Reading a nanobody interface on a class IV aminotransferase

A tyrosine, flanked in its strand by a phenylalanine and a leucine, was the landmark of this site on a class IV aminotransferase from Gammaproteobacteria. Nearby lay several loops and a helix bearing glutamates. The binder was a nanobody, numbered sequentially along its chain. All structures and binding effects here were computed, and only experiments could confirm them.

Target sequence: MPNNNIIDERNSNIQIYINGSFYLRDDAKISVFDSGFLLGDGIWEGIRLVKNEWLFIDEHIDRLIEGCLAVDITLDLSRDEIKEAILETQKINNMTDSAHARVMITRGDKIKPFQQPSLSTSGINFIIIMEHSSESPNLNGIKLVTVPQVRGLPMSQDPKLNSHSKLNCIIACIQANKAGGDEALMLDHMDL

Starting nanobody: QVQLVESGGGLVQAGGSLRLSCAASRSLFRRQIMGWYRQAPGKQRELVADIDSGGSTNYADSVKGRFTIARDNAKNTAYLQMNSLKPEDTAVYYCNAKGPGPGSLELWGQGTQVTVSS

Backbone model:
Amino acid sequence: MPNNNIIDERNSNIQIYINGSFYLRDDAKISVFDSGFLLGDGIWEGIRLVKNEWLFIDEHIDRLIEGCLAVDITLDLSRDEIKEAILETQKINNMTDSAHARVMITRGDKIKPFQQPSLSTSGINFIIIMEHSSESPNLNGIKLVTVPQVRGLPMSQDPKLNSHSKLNCIIACIQANKAGGDEALMLDHMDL
Amino acid sequence: QVQLVESGGGLVQAGGSLRLSCAASRSLFRRQIMGWYRQAPGKQRELVADIDSGGSTNYADSVKGRFTIARDNAKNTAYLQMNSLKPEDTAVYYCNAKGPGPGSLELWGQGTQVTVSS
């Protein structure tokens, strides 16, 4: 049985923006030397489309740019160019109702798989994934559980950065699911 | 719909010159391969020239030495300088953009007519 575990029907043929070009879902790839894949070395934003309007798009783009500056990712595109790319990706995918965009910038491909930022010599990787969102009602609500996983200290990594380093949050989700919940409530170190 | 916008076509006598321009949005003119294709009536669309983001060029044999492709990344524009035009160069000329690697969507302009009279 080929390919029985791959794509939600509505999102099976989405076109993904990578560095100025569009690729079908199955052809959209990045290098294994991308610093975002190697090290979580990138910044992202999630933006919602509701009735043909991207909610808070300007604030999201500003936060994306601020995040890149905070980790010294040099951008070769302006705020208007980022917004243009989002709008063009929407247009190519004919999305006019409920959708979600994941907008990602990584430090780019490294010449060696090591931490030093100067090893990223090919410029950023700029990626936009848009998908149709489900609007099915949740008649039972969600079950929130308090978990043992603790939020990271702000001084170690500022949680306002939308970095690709989400393992702390993923572990919290795993703990919530094992406790029979749907989502995690994480405490900070001061609540312990 | 995403579009590339060609300009610079027209009627010219044999031996003359034209410069075609292709304007793209800033978000689409980054790392793409830009190309010019042409299609004469009743013929298949054929590559004339392309240029990658690093400036490497490729030309059809029929236009080598007469045509030059260039790009201006500051203006998000690709150019085709056509010199020593011949009647067989008469065609609709299309701008094309695509990403590197397989599976990239090819983006096409609406085309601009070039007519070379004897």

The nanobody's CDR3 loop lay along the target's Ser21, Phe22 and Tyr23, making backbone hydrogen bonds. Its CDR1 loop reached the target's Tyr17, Asn19, Gly20, Asp76 and Glu81. Each round altered the best design so far, the incumbent, and was compared with it. Substitutions always refer to the nanobody.

Round 1 introduced histidine in place of Gly103, and what followed was far looser predicted binding. This CDR3 glycine had only grazed the target's Phe22, Tyr23, Leu24 and Asp27, yet the variant could not be placed reliably. Glycine allows backbone angles that other residues resist, so the loop may have needed that freedom or lacked room for a ring.

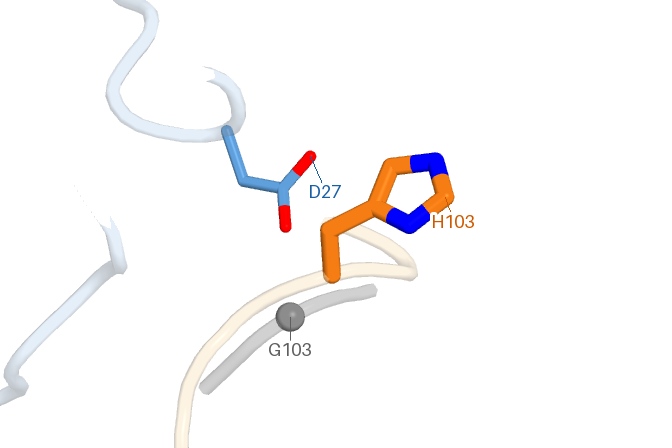
Histidine in place of Gly103 near the target's Asp27, with the old side chain gray, the new one orange and target residues blue. Only one of the repeated predictions is pictured each time, with dashes for its possible hydrogen bonds; the description keeps to bonds found in a majority of the models.

When lysine in place of Gly99 was applied in round 2, predicted binding went down sharply. The CDR3 glycine had made a backbone hydrogen bond to the target's Ser21, and with lysine no dependable complex emerged. A backbone held so close to the target probably left little space for a side chain.

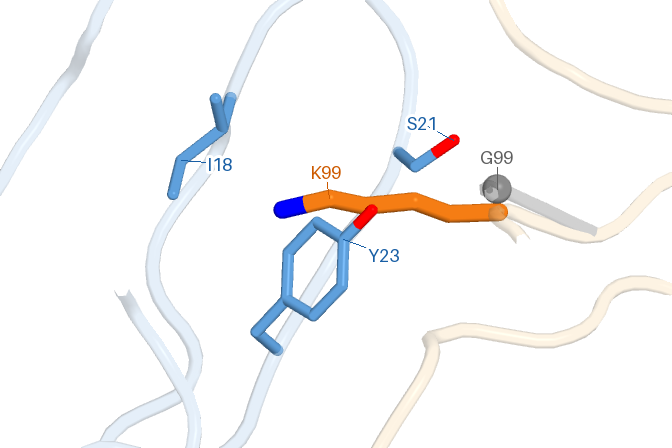
Lysine in place of Gly99, laid onto the earlier pose beside the target's Ile18, Ser21 and Tyr23.

In round 3, the binder with phenylalanine in place of Arg31 was predicted to underperform the incumbent by a wide margin. This CDR1 arginine had rested against the target's Asn19 and hydrogen-bonded to it and to the backbone of Ser122 and Ile124. Phenylalanine offers bulk but no side-chain hydrogen bond donors, which may explain why the variant's position was uncertain.

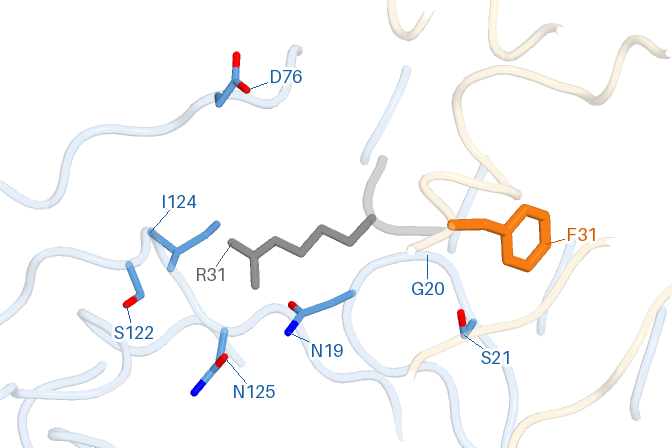
Phenylalanine in place of Arg31, with the target's Asn19, Asp76, Ser122 and Ile124.

Round 4 set isoleucine in place of Leu105 against the incumbent, and the variant outperformed it in the prediction. The CDR3 leucine had packed against the target's Phe22 and shared a backbone-to-backbone hydrogen bond with it. Isoleucine kept both and extended its packing to Gln15, Tyr23 and Leu24, while the nanobody's Arg26 gained a salt bridge to the target's Glu88. Isoleucine branches close to the backbone and favors extended conformations, which plausibly suited pairing with a strand. This design became the incumbent.

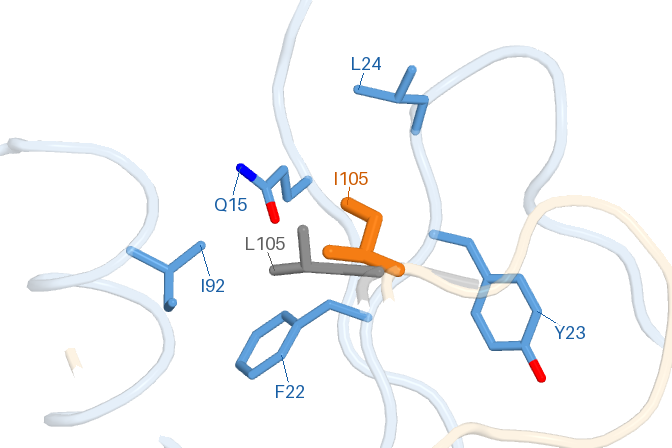
Isoleucine in place of Leu105, with the target's Gln15, Phe22, Tyr23 and Leu24.

Round 5, methionine in place of Ser104, gave what was predicted to be a much worse binder. The small CDR3 serine had sat against the target's Tyr23, and the methionine variant found no trustworthy orientation. Although methionine often packs well on aromatic rings, it may have been too large for this space.

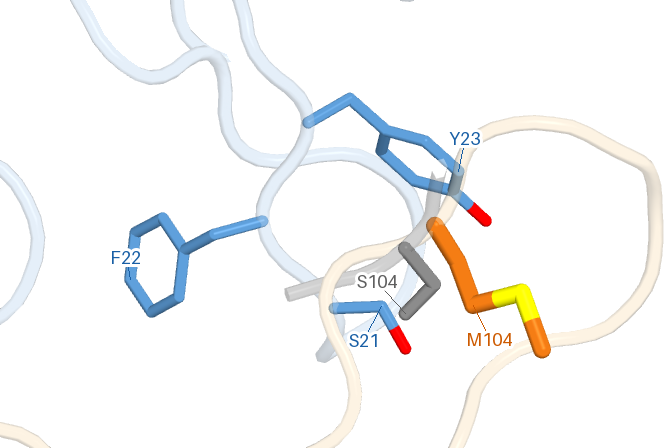
Methionine in place of Ser104, beside the target's Ser21, Phe22 and Tyr23.

With leucine in place of Met34, arginine in place of Pro100 and glutamine in place of Gly101 in round 6, predicted binding improved. Position 34, in CDR1, had no lasting target contact before or after. In CDR3, Pro100 had made a backbone hydrogen bond to the target's Tyr23, whereas the arginine only brushed Tyr23 and Ser122. That bond now came from Gln101, which also packed against the target's Ile18 and Tyr23, where the glycine had made no steady contact.

Meanwhile the nanobody's Arg31 lost its hydrogen bonds to the target's Asn19 and Ile124 and came to lie against Leu77. The loop appeared to have resettled around the tyrosine, but this round alone could credit no single substitution. All three were carried into the new incumbent.

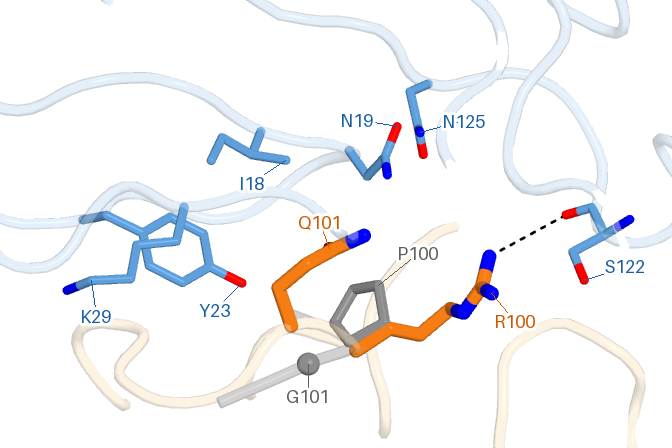
Arginine in place of Pro100 and glutamine in place of Gly101 near the target's Ile18, Tyr23 and Ser122, with the old binder laid onto the new pose.

Round 7 introduced glutamine in place of Arg30, tyrosine in place of Lys98 and valine in place of Ser104, and predicted binding became much looser. In CDR1, Arg30 had formed salt bridges with the target's Asp76 and Glu81 and a hydrogen bond to the Asp76 backbone. In CDR3, Lys98 had only skimmed the target's Ser21, and Ser104 had leaned on Tyr23. The variant yielded no reliable complex. Losing a positive charge beside acidic residues was a plausible cause, as was crowding at position 104, but the effects could not be separated.

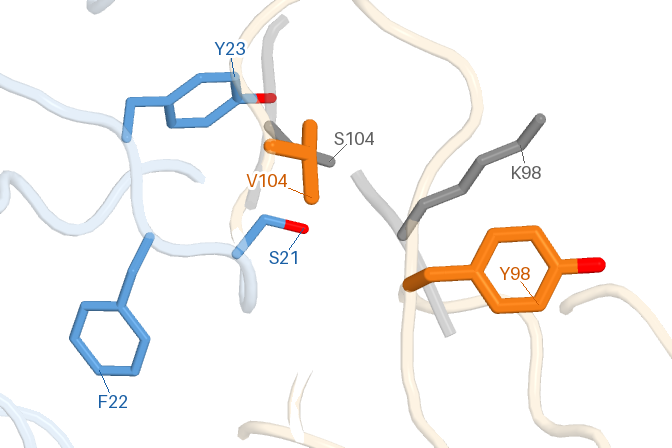
Tyrosine in place of Lys98 and valine in place of Ser104, near the target's Ser21, Phe22 and Tyr23.

When round 8 applied leucine in place of Arg26, leucine in place of Arg31 and valine in place of Gly99, predicted binding fell steeply. In CDR1, Arg26 had bonded to the backbone of the target's Gly20 and paired with Glu88. Arg31 by now had a salt bridge with Asp76, besides packing against Asn19 and Leu77, and Gly99 still bonded to Ser21. The variant's placement was doubtful. Hydrophobic side chains cannot replace salt bridges, and valine added bulk where lysine had fared poorly, so any of these substitutions might have contributed.

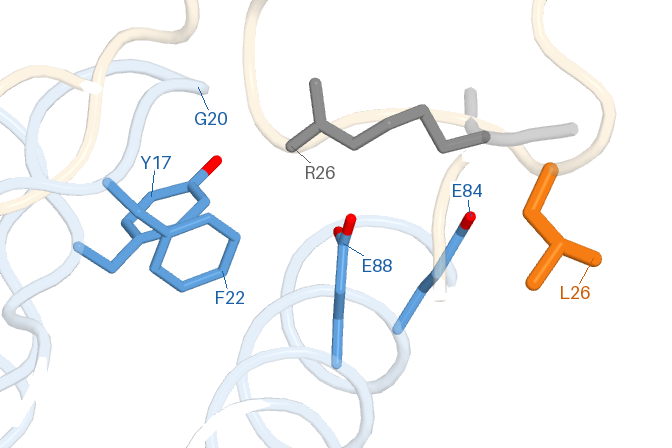
Leucine in place of Arg26, laid onto the earlier pose near the target's Tyr17, Gly20, Glu84 and Glu88.

In round 9, the binder with proline in place of Arg100 was predicted to underperform the incumbent. The arginine had lightly touched the target's Tyr23 and Ser122; the restored proline just reached Tyr23 and did not recover its original hydrogen bond. CDR1 also rearranged: Ser27 gained packing with the target's Glu81, Leu28 exchanged Tyr17 for Leu77 and Phe126, and Arg31 left Leu77. This reversal isolated one part of round 6 and suggested that proline's rigid backbone suited the remodelled loop less well.

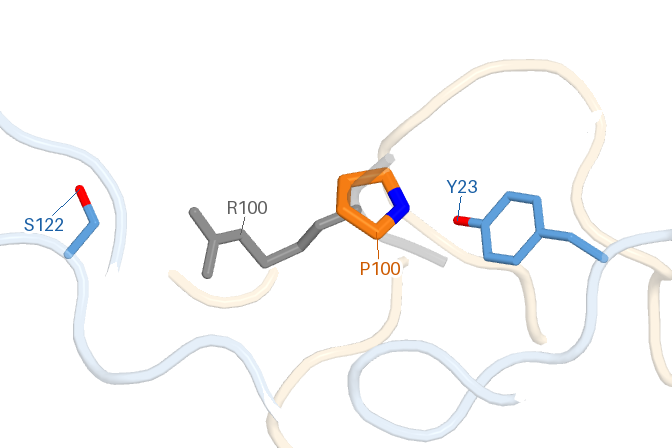
Proline in place of Arg100, near the target's Tyr23 and Ser122.

Round 10 tested threonine in place of Ser104, and its predicted standing was below the incumbent's. Threonine kept the packing against the target's Tyr23 and even added a hydrogen bond to it, so the contacts did not explain the decline. Taken with the methionine result, it suggested a position where even an extra methyl group carried a cost.

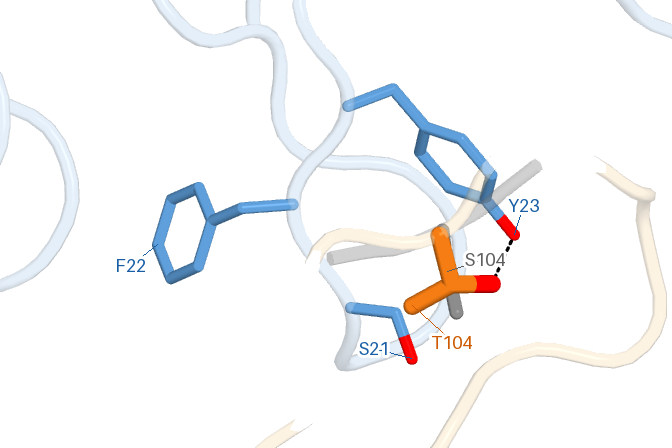
Threonine in place of Ser104, beside the target's Ser21, Phe22 and Tyr23.

Round 11, leucine in place of Gly99, produced a far worse binder by the computed estimate. Where glycine had held its backbone bond to the target's Ser21, leucine left the complex unresolved. A charged side chain and a hydrophobic one had now each fared badly here, pointing to size or backbone geometry as the likely constraint.

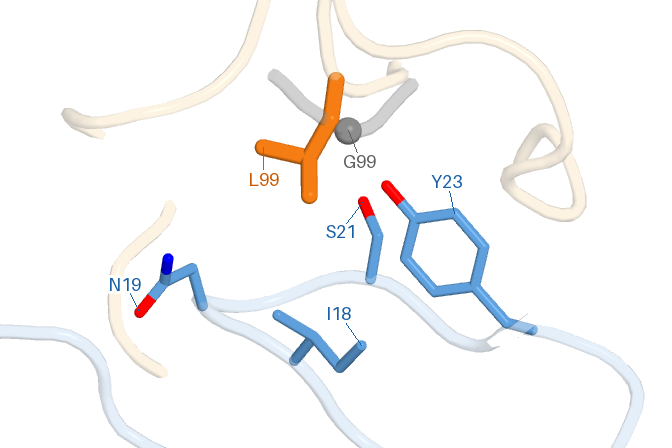
Leucine in place of Gly99, with the target's Ile18, Asn19, Ser21 and Tyr23.

With arginine in place of Ser27 in round 12, predicted binding held about steady. This CDR1 serine had hydrogen-bonded to the target's Glu84 through both backbone and side chain, and arginine exchanged those bonds for a salt bridge to the same residue. One polar attachment seemed roughly as useful as the other, and the incumbent kept its serine.

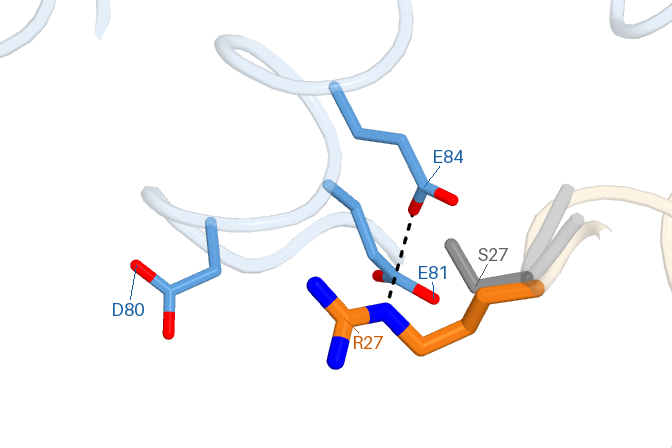
Arginine in place of Ser27, near the target's Asp80, Glu81 and Glu84.

Round 13 introduced valine in place of Arg100, and predicted binding was essentially unchanged. Valine grazed the target's Tyr23, as arginine had, and lost the faint contact with Ser122. Since such different side chains served equally, the advantage over proline probably came from the backbone and owed little to charge. Arginine stayed.

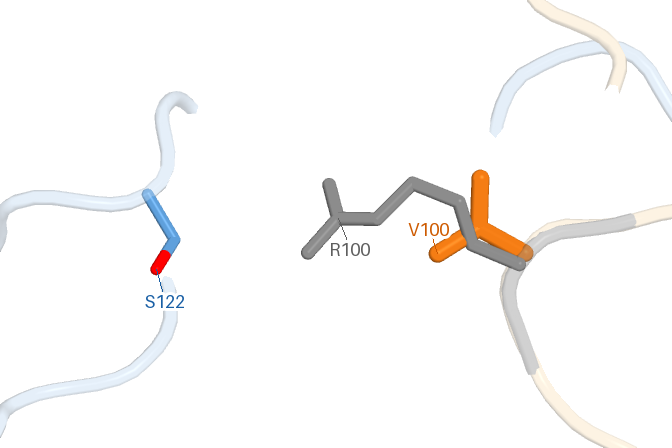
Valine in place of Arg100, near the target's Ser122.

When glycine in place of Leu28 was applied in round 14, predicted binding went up. The CDR1 leucine had packed against the target's Tyr17, Glu81 and Ala85, while glycine made only slight contact with Tyr17 and Gly20. Elsewhere, the nanobody's Arg31 gained a hydrogen bond to the backbone of the target's Asp76. Removing the side chain may have let CDR1 settle into a better position for its polar contacts, outweighing the lost packing. This design became the incumbent.

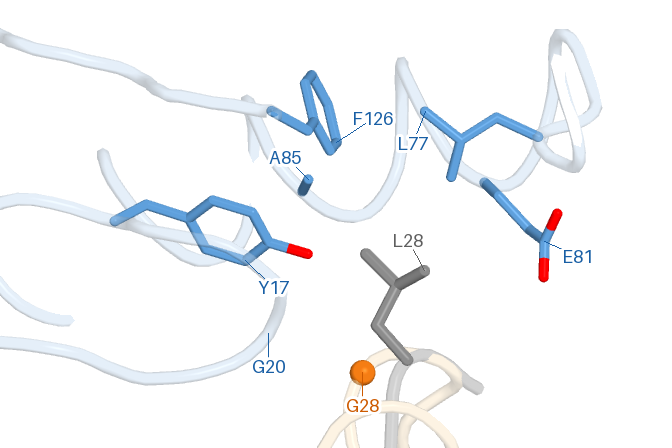
Glycine in place of Leu28, with the target's Tyr17, Gly20, Glu81 and Ala85.

In round 15, the binder with alanine in place of Arg31 was predicted to fall far short of the incumbent. The arginine had lain against the target's Asn19, Gly20 and Leu77 and held Asp76 by a salt bridge and a bond to its backbone. Alanine kept no stable contact, and the nanobody shifted. Its Arg30 and Gln32 picked up packing with the target's Leu77 and Asn19 respectively, but its Arg26 lost the bond to Gly20 and its Ser27 lost those to Glu84. Arg31 thus seemed to position the whole loop, which neither a small nor a bulky nonpolar replacement could do.

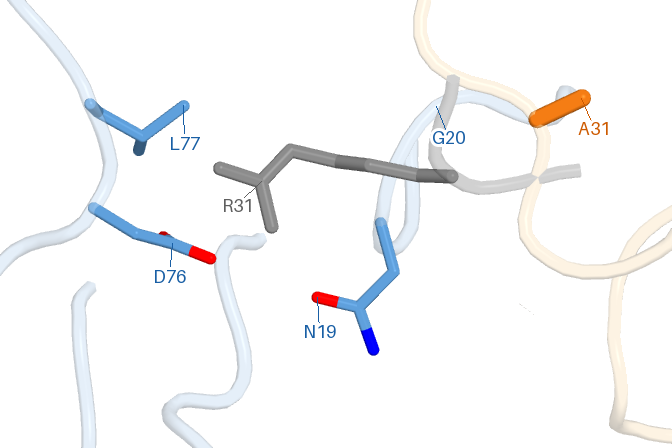
Alanine in place of Arg31, with the target's Asn19, Gly20, Asp76 and Leu77.

Round 16 set arginine in place of Pro102 against the incumbent, and the two roughly matched in predicted binding. Both residues merely brushed the target's Tyr23 and Asp27, and the arginine formed no salt bridge with that aspartate. This CDR3 position appeared peripheral, and proline was retained.

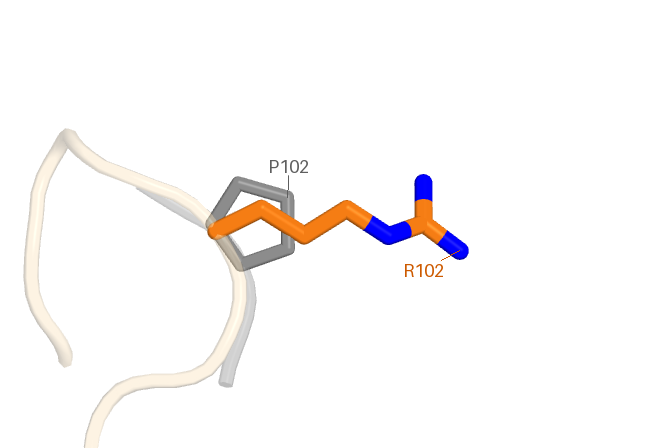
Arginine in place of Pro102, with no target residue close enough to be drawn.

The best design overall was the incumbent from round 14, carrying Gly28, Leu34, Arg100, Gln101 and Ile105. Its interface was modelled with confidence, and its predicted binding was far better than the starting nanobody's.

Final nanobody: QVQLVESGGGLVQAGGSLRLSCAASRSGFRRQILGWYRQAPGKQRELVADIDSGGSTNYADSVKGRFTIARDNAKNTAYLQMNSLKPEDTAVYYCNAKGRQPGSIELWGQGTQVTVSS

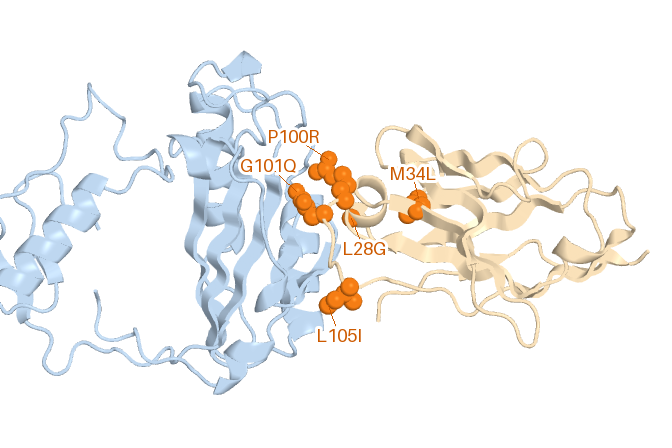
The final complex, with the target pale blue, the binder pale orange and the side chains that differ from the start as orange spheres.

Against the target's acidic residues, the predictions favored a positively charged, hydrogen-bonding CDR1. The clearest case was the nanobody's Arg31, reaching the target's Asp76. Arg26 paired with Glu88, and Arg30 with Asp76 and Glu81, although neither arginine was tested alone. Serine or arginine at position 27 served the target's Glu84, Gln32 bonded to its Ser21, and glycine was preferred to leucine at position 28.

Along the target's strand from Ser21 to Leu24, the predictions favored a close-fitting CDR3 held by backbone hydrogen bonds. That meant glycine at 99 and 103, a small serine at 104 and a branched, hydrophobic isoleucine at 105, with Gln101 lying against the target's Tyr23. Positions 100 and 102 tolerated quite different side chains. The predictions argued against proline at 100 in this loop, nonpolar replacements for Arg31, and added bulk at 99, 103 or 104.